# Mutating a minibinder against toxin CcdB

The target was toxin CcdB from Enterobacterales: MQFDVYEYKRTSHYQLFVDVQSNILDTPGFRMAIPLVDASLLSEKVSKELLPIVQLNGTAYRLKTDDVVSVSKSVFGDKVGSLAIYETEIKDAINMLFWGV

The starting minibinder was: PRELLEKYAKKVRDLMERALNMSYKEVMKEIRKIIVEFFEESKQFSRKEQIRLLGELIMYVHDKMENAKNEVIKEFYAQFLKLLVLYDVLMNN

Predicted structure:
């Protein structure tokens, strides 16, 4: 579902992804998702508006909004949480990405 | 409703036929324009029809991306697909 966070089934540069696609939009075989990285891996100078900081299961992450990608549904692993409480921040970041800020 | 889809599928093809003669910034600007216009014209239909039309356009663009032979054009279709789904998130949540 939208804003649910999943593990990636394959070895990848990214281990976690948040599904950001609307729940009523059916796209056979894929979902649009934003990867998460540990917040300590990005400089504090990196825009928090474009790459929001979120808390998930006691750990701080940054959403790599600039790396939003279509992900095959077959490689979504276990659900590990939800970022639905960050909907406004995530949508603000998507808006900045869409318009190329 | 099918006439709207055909209109916008044509706009996408027409853009991609000339995209190699355009800068990256110019192509991205046209992609955004097409997407915004599609959503605006779709408002004349019920929410259920808007979702169906969007889904059909997404699958059209996805098919064009998968079948594109030129890697630059393939990437532009991938960008179109990305921005189309992202704009839906902005407009419909």
């Amino acid at each position: 579902m939208q804003f649910d966070v999943y593990e990636y089934k394959r070895t990848s540069h990214y281990q976690l992804f948040v599904d950001v696609q609307s729940n009523i939009l059916d796209t056979p075989g894929f979902r649009m998702a934003i990867p998460l990285v540990d917040a300590s891996l990005l400089s504090e100078k990196v825009s928090k508006e474009l790459l929001p900081i979120v808390q998930l299961n006691g750990t701080a992450y940054r959403l790599k909004t600039d790396d939003v990608v279509s992900v095959s549904k077959s490689v979504f692993g276990d659900k590990v949480g939800s970022l639905a409480i960050y909907e406004t921040e995530i949508k603000d970041a998507i808006n900045m990405l869409f318009w190329g800020v | 409703p099918r006439e709207l889809l055909e209109k916008y599928a044509k706009k996408v093809r027409d853009l991609m036929e000339r995209a190699l003669n355009m800068s990256y910034k110019e192509v991205m600007k046209e992609i955004r324009k097409i997407i915004v216009e599609f959503f605006e014209e779709s408002k004349q239909f019920s929410r259920k029809e808007q979702i169906r039309l969007l889904g059909e356009l997404i699958m059209y663009v996805h098919d064009k991306m998968e079948n594109a032979k030129n890697e630059v054009i393939k990437e532009f279709y991938a960008q179109f697909l990305k921005l189309l789904v992202l704009y839906d998130v902005l407009m419909n949540n």

All structures were computer models, and their effects on binding were predicted rather than measured.

## Round 1: p.Lys82Tyr

Binder Lys82, in helix 4, lay against target Val68. The mutation p.Lys82Tyr probably impaired binding severely, so the starting design remained the parent sequence. The variant could not be placed reliably on the target; a rigid ring may not have fitted where the flexible lysine had.

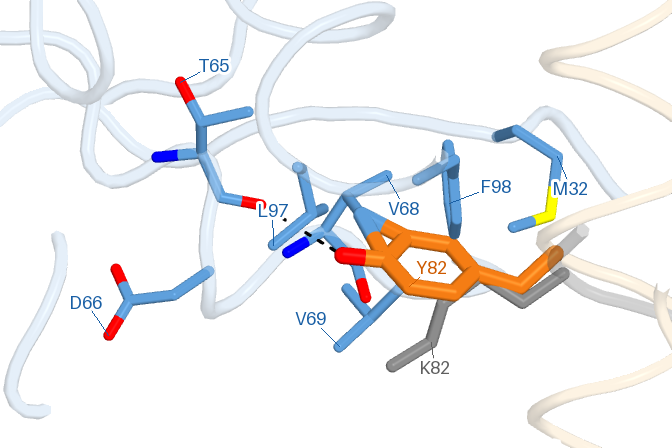
Binder p.Lys82Tyr near target Asp66 and Val68, with the old side chain gray, the new one orange and target residues blue. Here and below, any dashes link polar atoms that lie close in one sampled model; a bond that most other predictions lack is treated as absent in the text.

## Round 2: p.Arg32Tyr and p.Tyr87Trp

Binder Arg32, in helix 2, touched target Phe98 and Trp99 and hydrogen-bonded to the Phe98 backbone; binder Tyr87, in helix 4, also met Phe98. The double variant showed greatly reduced predicted binding and was discarded. Both new rings reached target Phe98, but position 32 lost its hydrogen bond and Trp99 contact, and binder Ile35 left Phe98. These losses may have mattered, though neither mutation was tested alone.

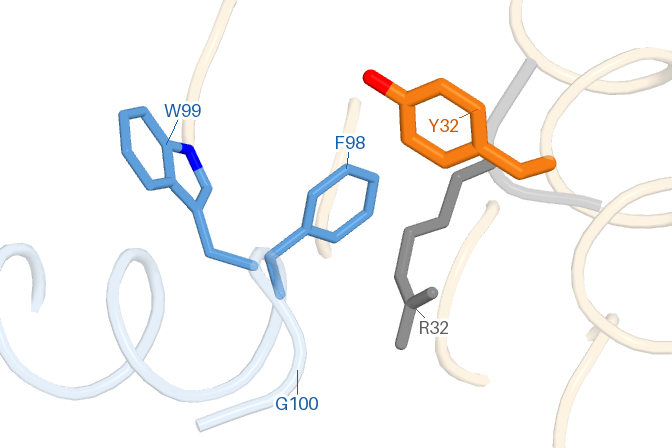
Binder p.Arg32Tyr beside target Phe98, Trp99 and Gly100.

## Round 3: p.Leu90Gln

Binder Leu90, late in helix 4, nestled among target Lys91, Ile94, Asn95 and Phe98. When p.Leu90Gln was introduced into the parent sequence, predicted binding declined, and leucine stayed. Glutamine retained only target Asn95, suggesting that a polar amide could not replace leucine's hydrophobic packing.

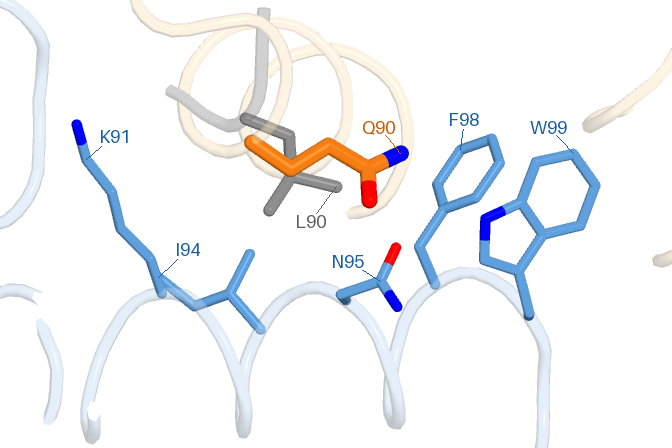
Binder p.Leu90Gln with target Lys91, Ile94, Asn95 and Phe98.

## Round 4: p.Val36Tyr

Binder Val36, in helix 2, contacted target Phe98 and Trp99. The binder was modified through p.Val36Tyr, and its computed affinity fell, so valine was retained. Tyrosine made no lasting target contact, perhaps because it was too large for this space.

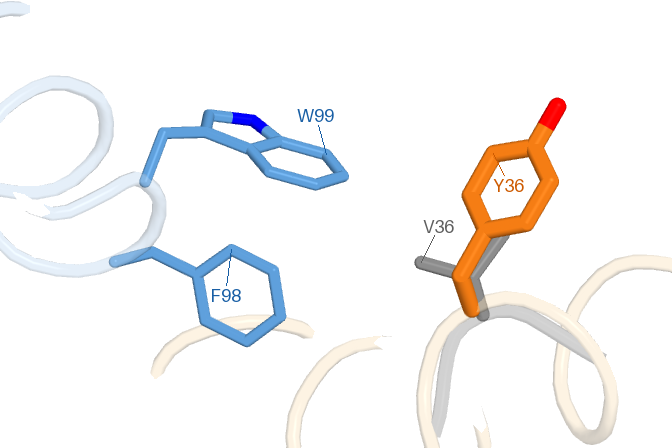
Binder p.Val36Tyr near target Phe98 and Trp99.

## Round 5: p.Asp88Glu

Binder Asp88, in helix 4, hydrogen-bonded to target Ser22. Compared with the parent sequence, the binder carrying p.Asp88Glu showed a predicted gain in affinity and became the new parent. Glutamate preserved the bond, and binder Asn92 also bonded to target Ser22. The extra methylene may have let the carboxylate reach its partner while the helix end settled more favorably.

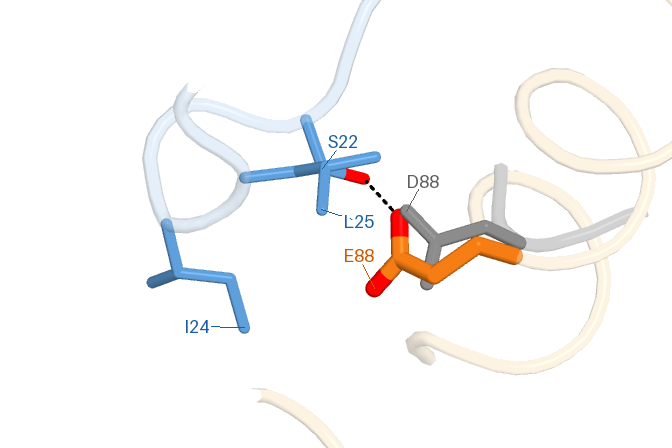
Binder p.Asp88Glu beside target Ser22, Ile24 and Leu25.

## Round 6: p.Val85Tyr

Binder Val85, in helix 4, sat against target Gln21, Leu25 and Met32. By prediction, p.Val85Tyr impaired binding badly, and it was dropped. Tyrosine exchanged target Gln21 for Thr27 and Phe30, while binder Ile58 lost Thr27 and binder His62 and Leu81 lost Phe30. The ring apparently displaced its own neighbors.

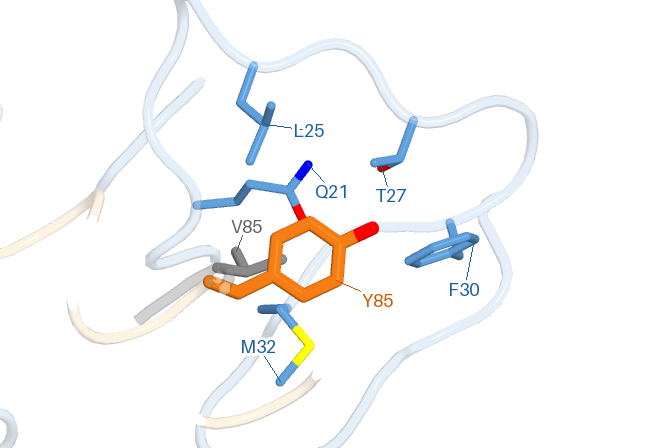
Binder p.Val85Tyr among target Gln21, Thr27, Phe30 and Met32.

## Round 7: p.Leu90Thr

In the current parent sequence, Leu90 touched target Ile94, Asn95 and Phe98. The p.Leu90Thr variant showed reduced modelled binding and was set aside. Threonine no longer reached target Phe98, probably being too short. Binder Asn92 also lost hydrogen bonds to target Ser22 and Lys91, and binder Ile58 left target Thr27.

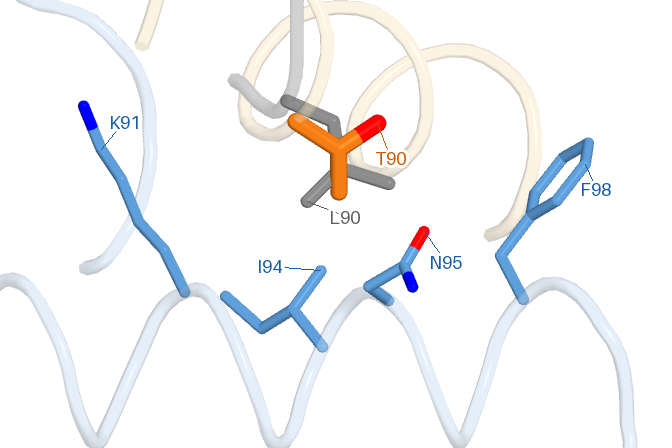
Binder p.Leu90Thr near target Ile94, Asn95 and Phe98.

## Round 8: p.Tyr87Ser and p.Leu90Gln

Binder Tyr87 and Leu90 both rested on target Phe98, with the leucine also covering Ile94 and Asn95. When both mutations were introduced, predicted binding declined steeply, and neither was kept. Serine grazed target Trp99 and glutamine hydrogen-bonded to it, but both left Phe98, and binder Arg32, Ile35 and Val36 stopped packing against it. The new bond seemingly could not compensate for the disrupted hydrophobic cluster.

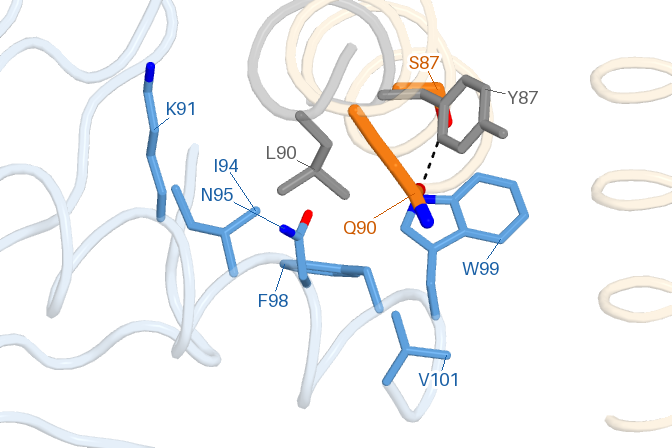
Binder p.Tyr87Ser and p.Leu90Gln around target Phe98 and Trp99.

## Round 9: p.Leu83Phe and p.Glu88Arg

In binder helix 4, Leu83 touched target Phe98 and Glu88 bonded to target Ser22. With the binder modified at both sites, expected affinity fell sharply, leaving the parent sequence unchanged. No dependable binding orientation emerged. Phenylalanine's bulk or arginine's reversed charge could have been responsible, but their effects were not separated.

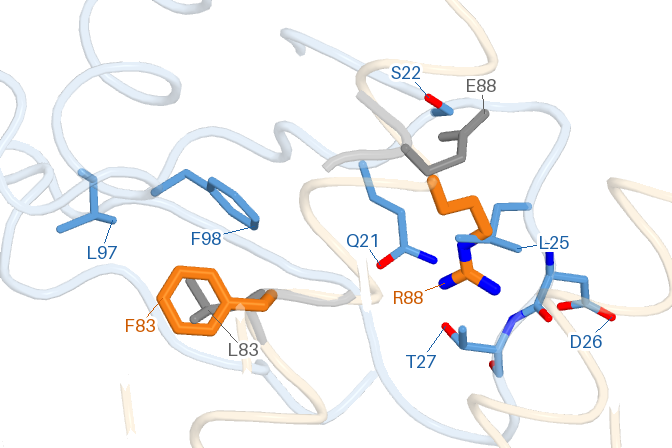
Binder p.Leu83Phe and p.Glu88Arg, overlaid on the parent's pose, near target Ser22 and Phe98.

## Round 10: p.Ile58Tyr and p.Leu90Tyr

Binder Ile58, in helix 3, contacted target Leu25 and Thr27, while binder Leu90 met target Ile94, Asn95 and Phe98. Relative to the parent sequence, the double variant showed a large predicted loss of affinity and was rejected. Binder Tyr58 traded target Leu25 for Phe30, and Tyr90 kept only target Asn95. Binder Leu81 and Lys82 lost target Phe30 and Val68, respectively. One or both rings were probably too bulky.

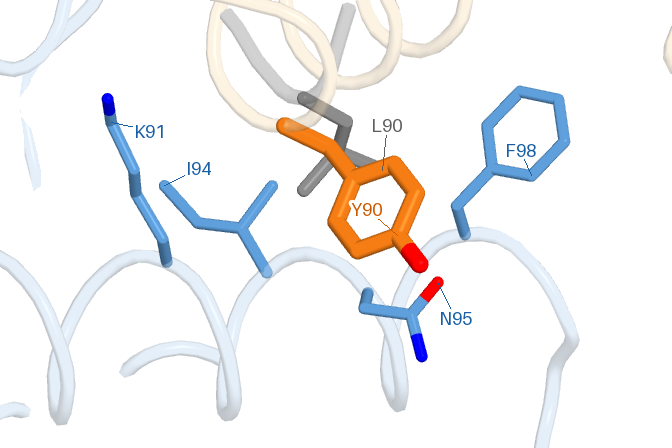
Binder p.Leu90Tyr with target Ile94, Asn95 and Phe98.

## Round 11: p.Val89Thr

Binder Val89, in helix 4, touched target Gln21 and Lys91. The mutation p.Val89Thr probably impaired binding and was not adopted. Threonine hydrogen-bonded to the target backbone at Val20 and Ser22, but valine's packing disappeared, as did the bond from binder Glu88 to target Ser22. The hydroxyl may have cost more than it contributed.

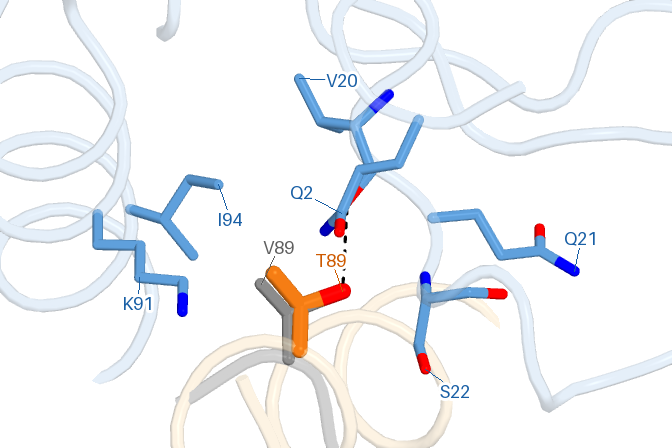
Binder p.Val89Thr beside target Val20, Gln21, Ser22 and Lys91.

## Round 12: p.Leu86Phe and p.Leu90Ala

Binder Leu86, in helix 4, lay against target Val68 and Ile94, one turn from Leu90 on target Ile94, Asn95 and Phe98. The double variant showed much weaker computed binding and was discarded. Phenylalanine added target Leu97 and Phe98, whereas alanine held only Asn95. Binder Leu81, Lys82 and Val85 also lost contacts, suggesting that redistributing bulk had shifted the helix.

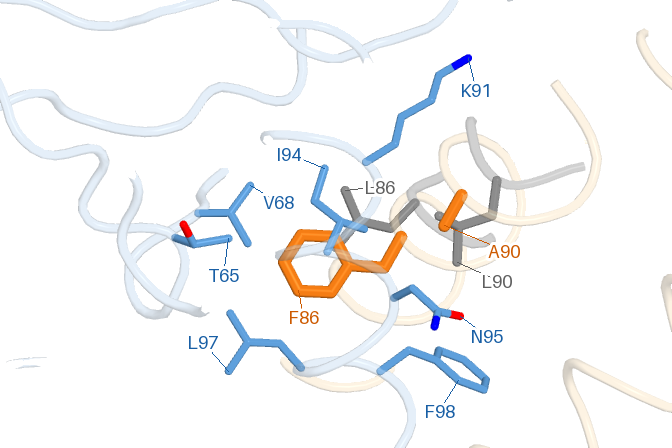
Binder p.Leu86Phe and p.Leu90Ala near target Val68, Ile94 and Phe98.

## Round 13: p.Leu86Lys

Binder Leu86 had only hydrophobic partners, target Val68 and Ile94. When p.Leu86Lys was introduced into the parent sequence, predicted binding dropped steeply, so leucine remained. Modelling gave no trustworthy complex, plausibly because burying a charge on this nonpolar patch was too costly.

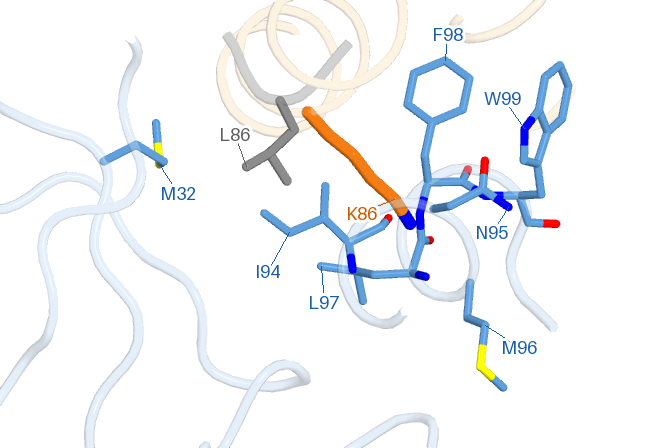
Binder p.Leu86Lys, overlaid on the parent's pose, near target Ile94, Leu97 and Phe98.

## Round 14: p.Tyr87Glu

Binder Tyr87 leaned on target Phe98. The binder was altered through p.Tyr87Glu, and its modelled affinity fell far; tyrosine was kept. Glutamate still touched target Phe98, though binder Val36 no longer did. A carboxylate was presumably a poor substitute for a ring beside that aromatic side chain.

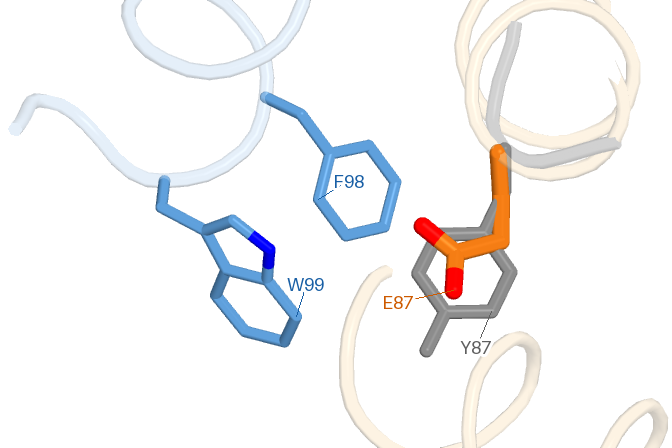
Binder p.Tyr87Glu beside target Phe98 and Trp99.

## Round 15: p.Met16Arg and p.Gly55Leu

Neither binder Met16, in helix 1, nor Gly55, in helix 3, consistently touched the target. Compared with the parent sequence, the binder carrying both mutations gained predicted affinity and became the new parent. Binder Arg16 made no lasting contact, but Leu55 settled against target Leu25, as did binder Glu88. Binder Met59 replaced Ile58 on target Thr27, while binder Val36 and Val85 left target Phe98 and Leu25, respectively. Leucine may have added hydrophobic packing and steadied the helix, although neither mutation was isolated.

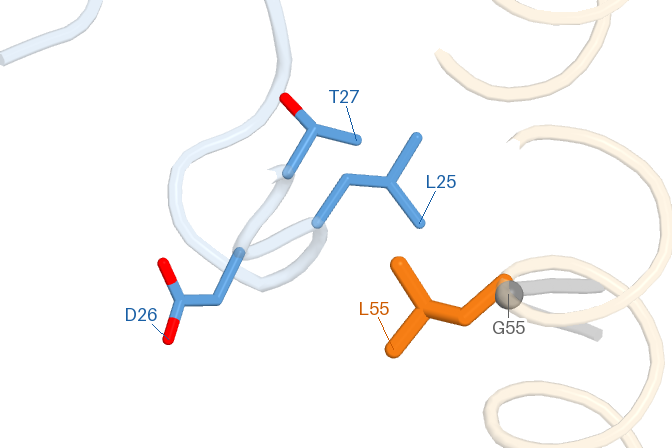
Binder p.Gly55Leu near target Leu25, Asp26 and Thr27.

## Round 16: p.Leu81Met and p.Leu86Glu

Binder Leu81, in helix 4, contacted target Phe30 and Met32, and binder Leu86 still met target Val68 and Ile94. Together, these mutations probably impaired binding severely, and both were dropped. The variant's placement was uncertain. A buried charge at position 86 would echo the lysine result, though methionine may have contributed.

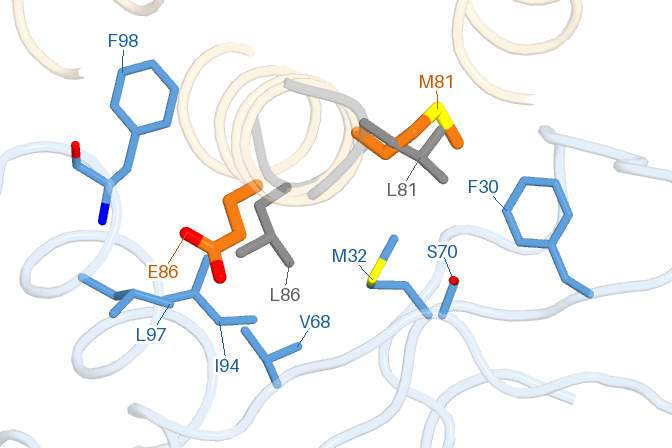
Binder p.Leu81Met and p.Leu86Glu, overlaid on the parent's pose, near target Phe30, Val68 and Ile94.

## Round 17: p.Ile58His

Binder Ile58 now touched only target Leu25. The p.Ile58His variant showed greatly reduced predicted binding and was rejected. No reliable contacts were available to explain this, but a polar ring may have suited target Leu25 less than an aliphatic side chain did.

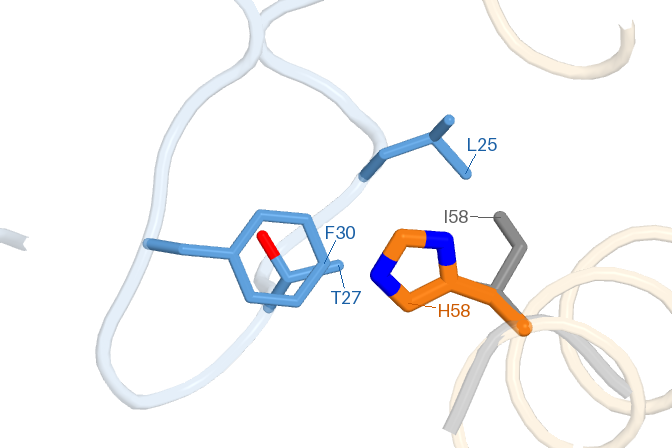
Binder p.Ile58His, overlaid on the parent's pose, near target Leu25, Thr27 and Phe30.

## Final design and target preferences

The best design carried p.Met16Arg, p.Gly55Leu and p.Asp88Glu. It had a confidently modelled interface and was predicted to bind far better than the starting minibinder.

Its sequence was: PRELLEKYAKKVRDLRERALNMSYKEVMKEIRKIIVEFFEESKQFSRKEQIRLLLELIMYVHDKMENAKNEVIKEFYAQFLKLLVLYEVLMNN

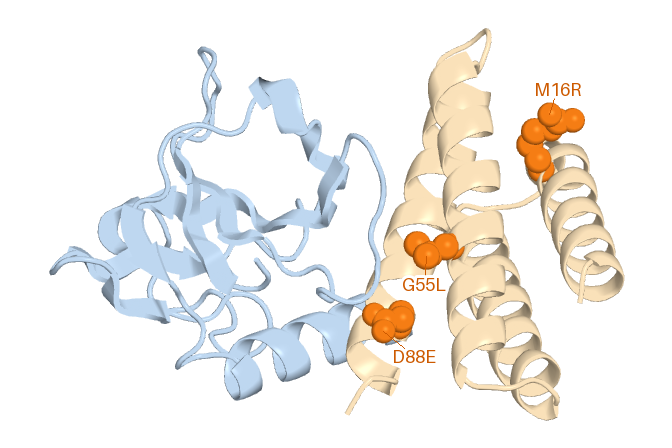
The final complex, with the target pale blue, the binder pale orange and the mutated side chains as orange spheres.

The predictions favored a largely hydrophobic interface centered on binder helix 4. Leucines at 86 and 90 suited the target patch formed by Val68, Ile94 and Phe98. Aromatic Tyr87 and aliphatic Ile35 and Leu83 on the binder also surrounded Phe98, whose backbone accepted a hydrogen bond from binder Arg32. Around target Leu25, the models favored binder Ile58 and Leu55, the latter tested only alongside Arg16. Elsewhere on the binder, they preferred compact valines at 36, 85 and 89, flexible lysine at 82, and glutamate at 88 for bonding to target Ser22.

They disfavored charge at binder position 86, glutamate at 87, polar replacements at 58, 89 and 90, and tyrosine at 36, 82 and 85. New hydrogen bonds did not improve predicted binding when they came at the expense of existing hydrophobic packing.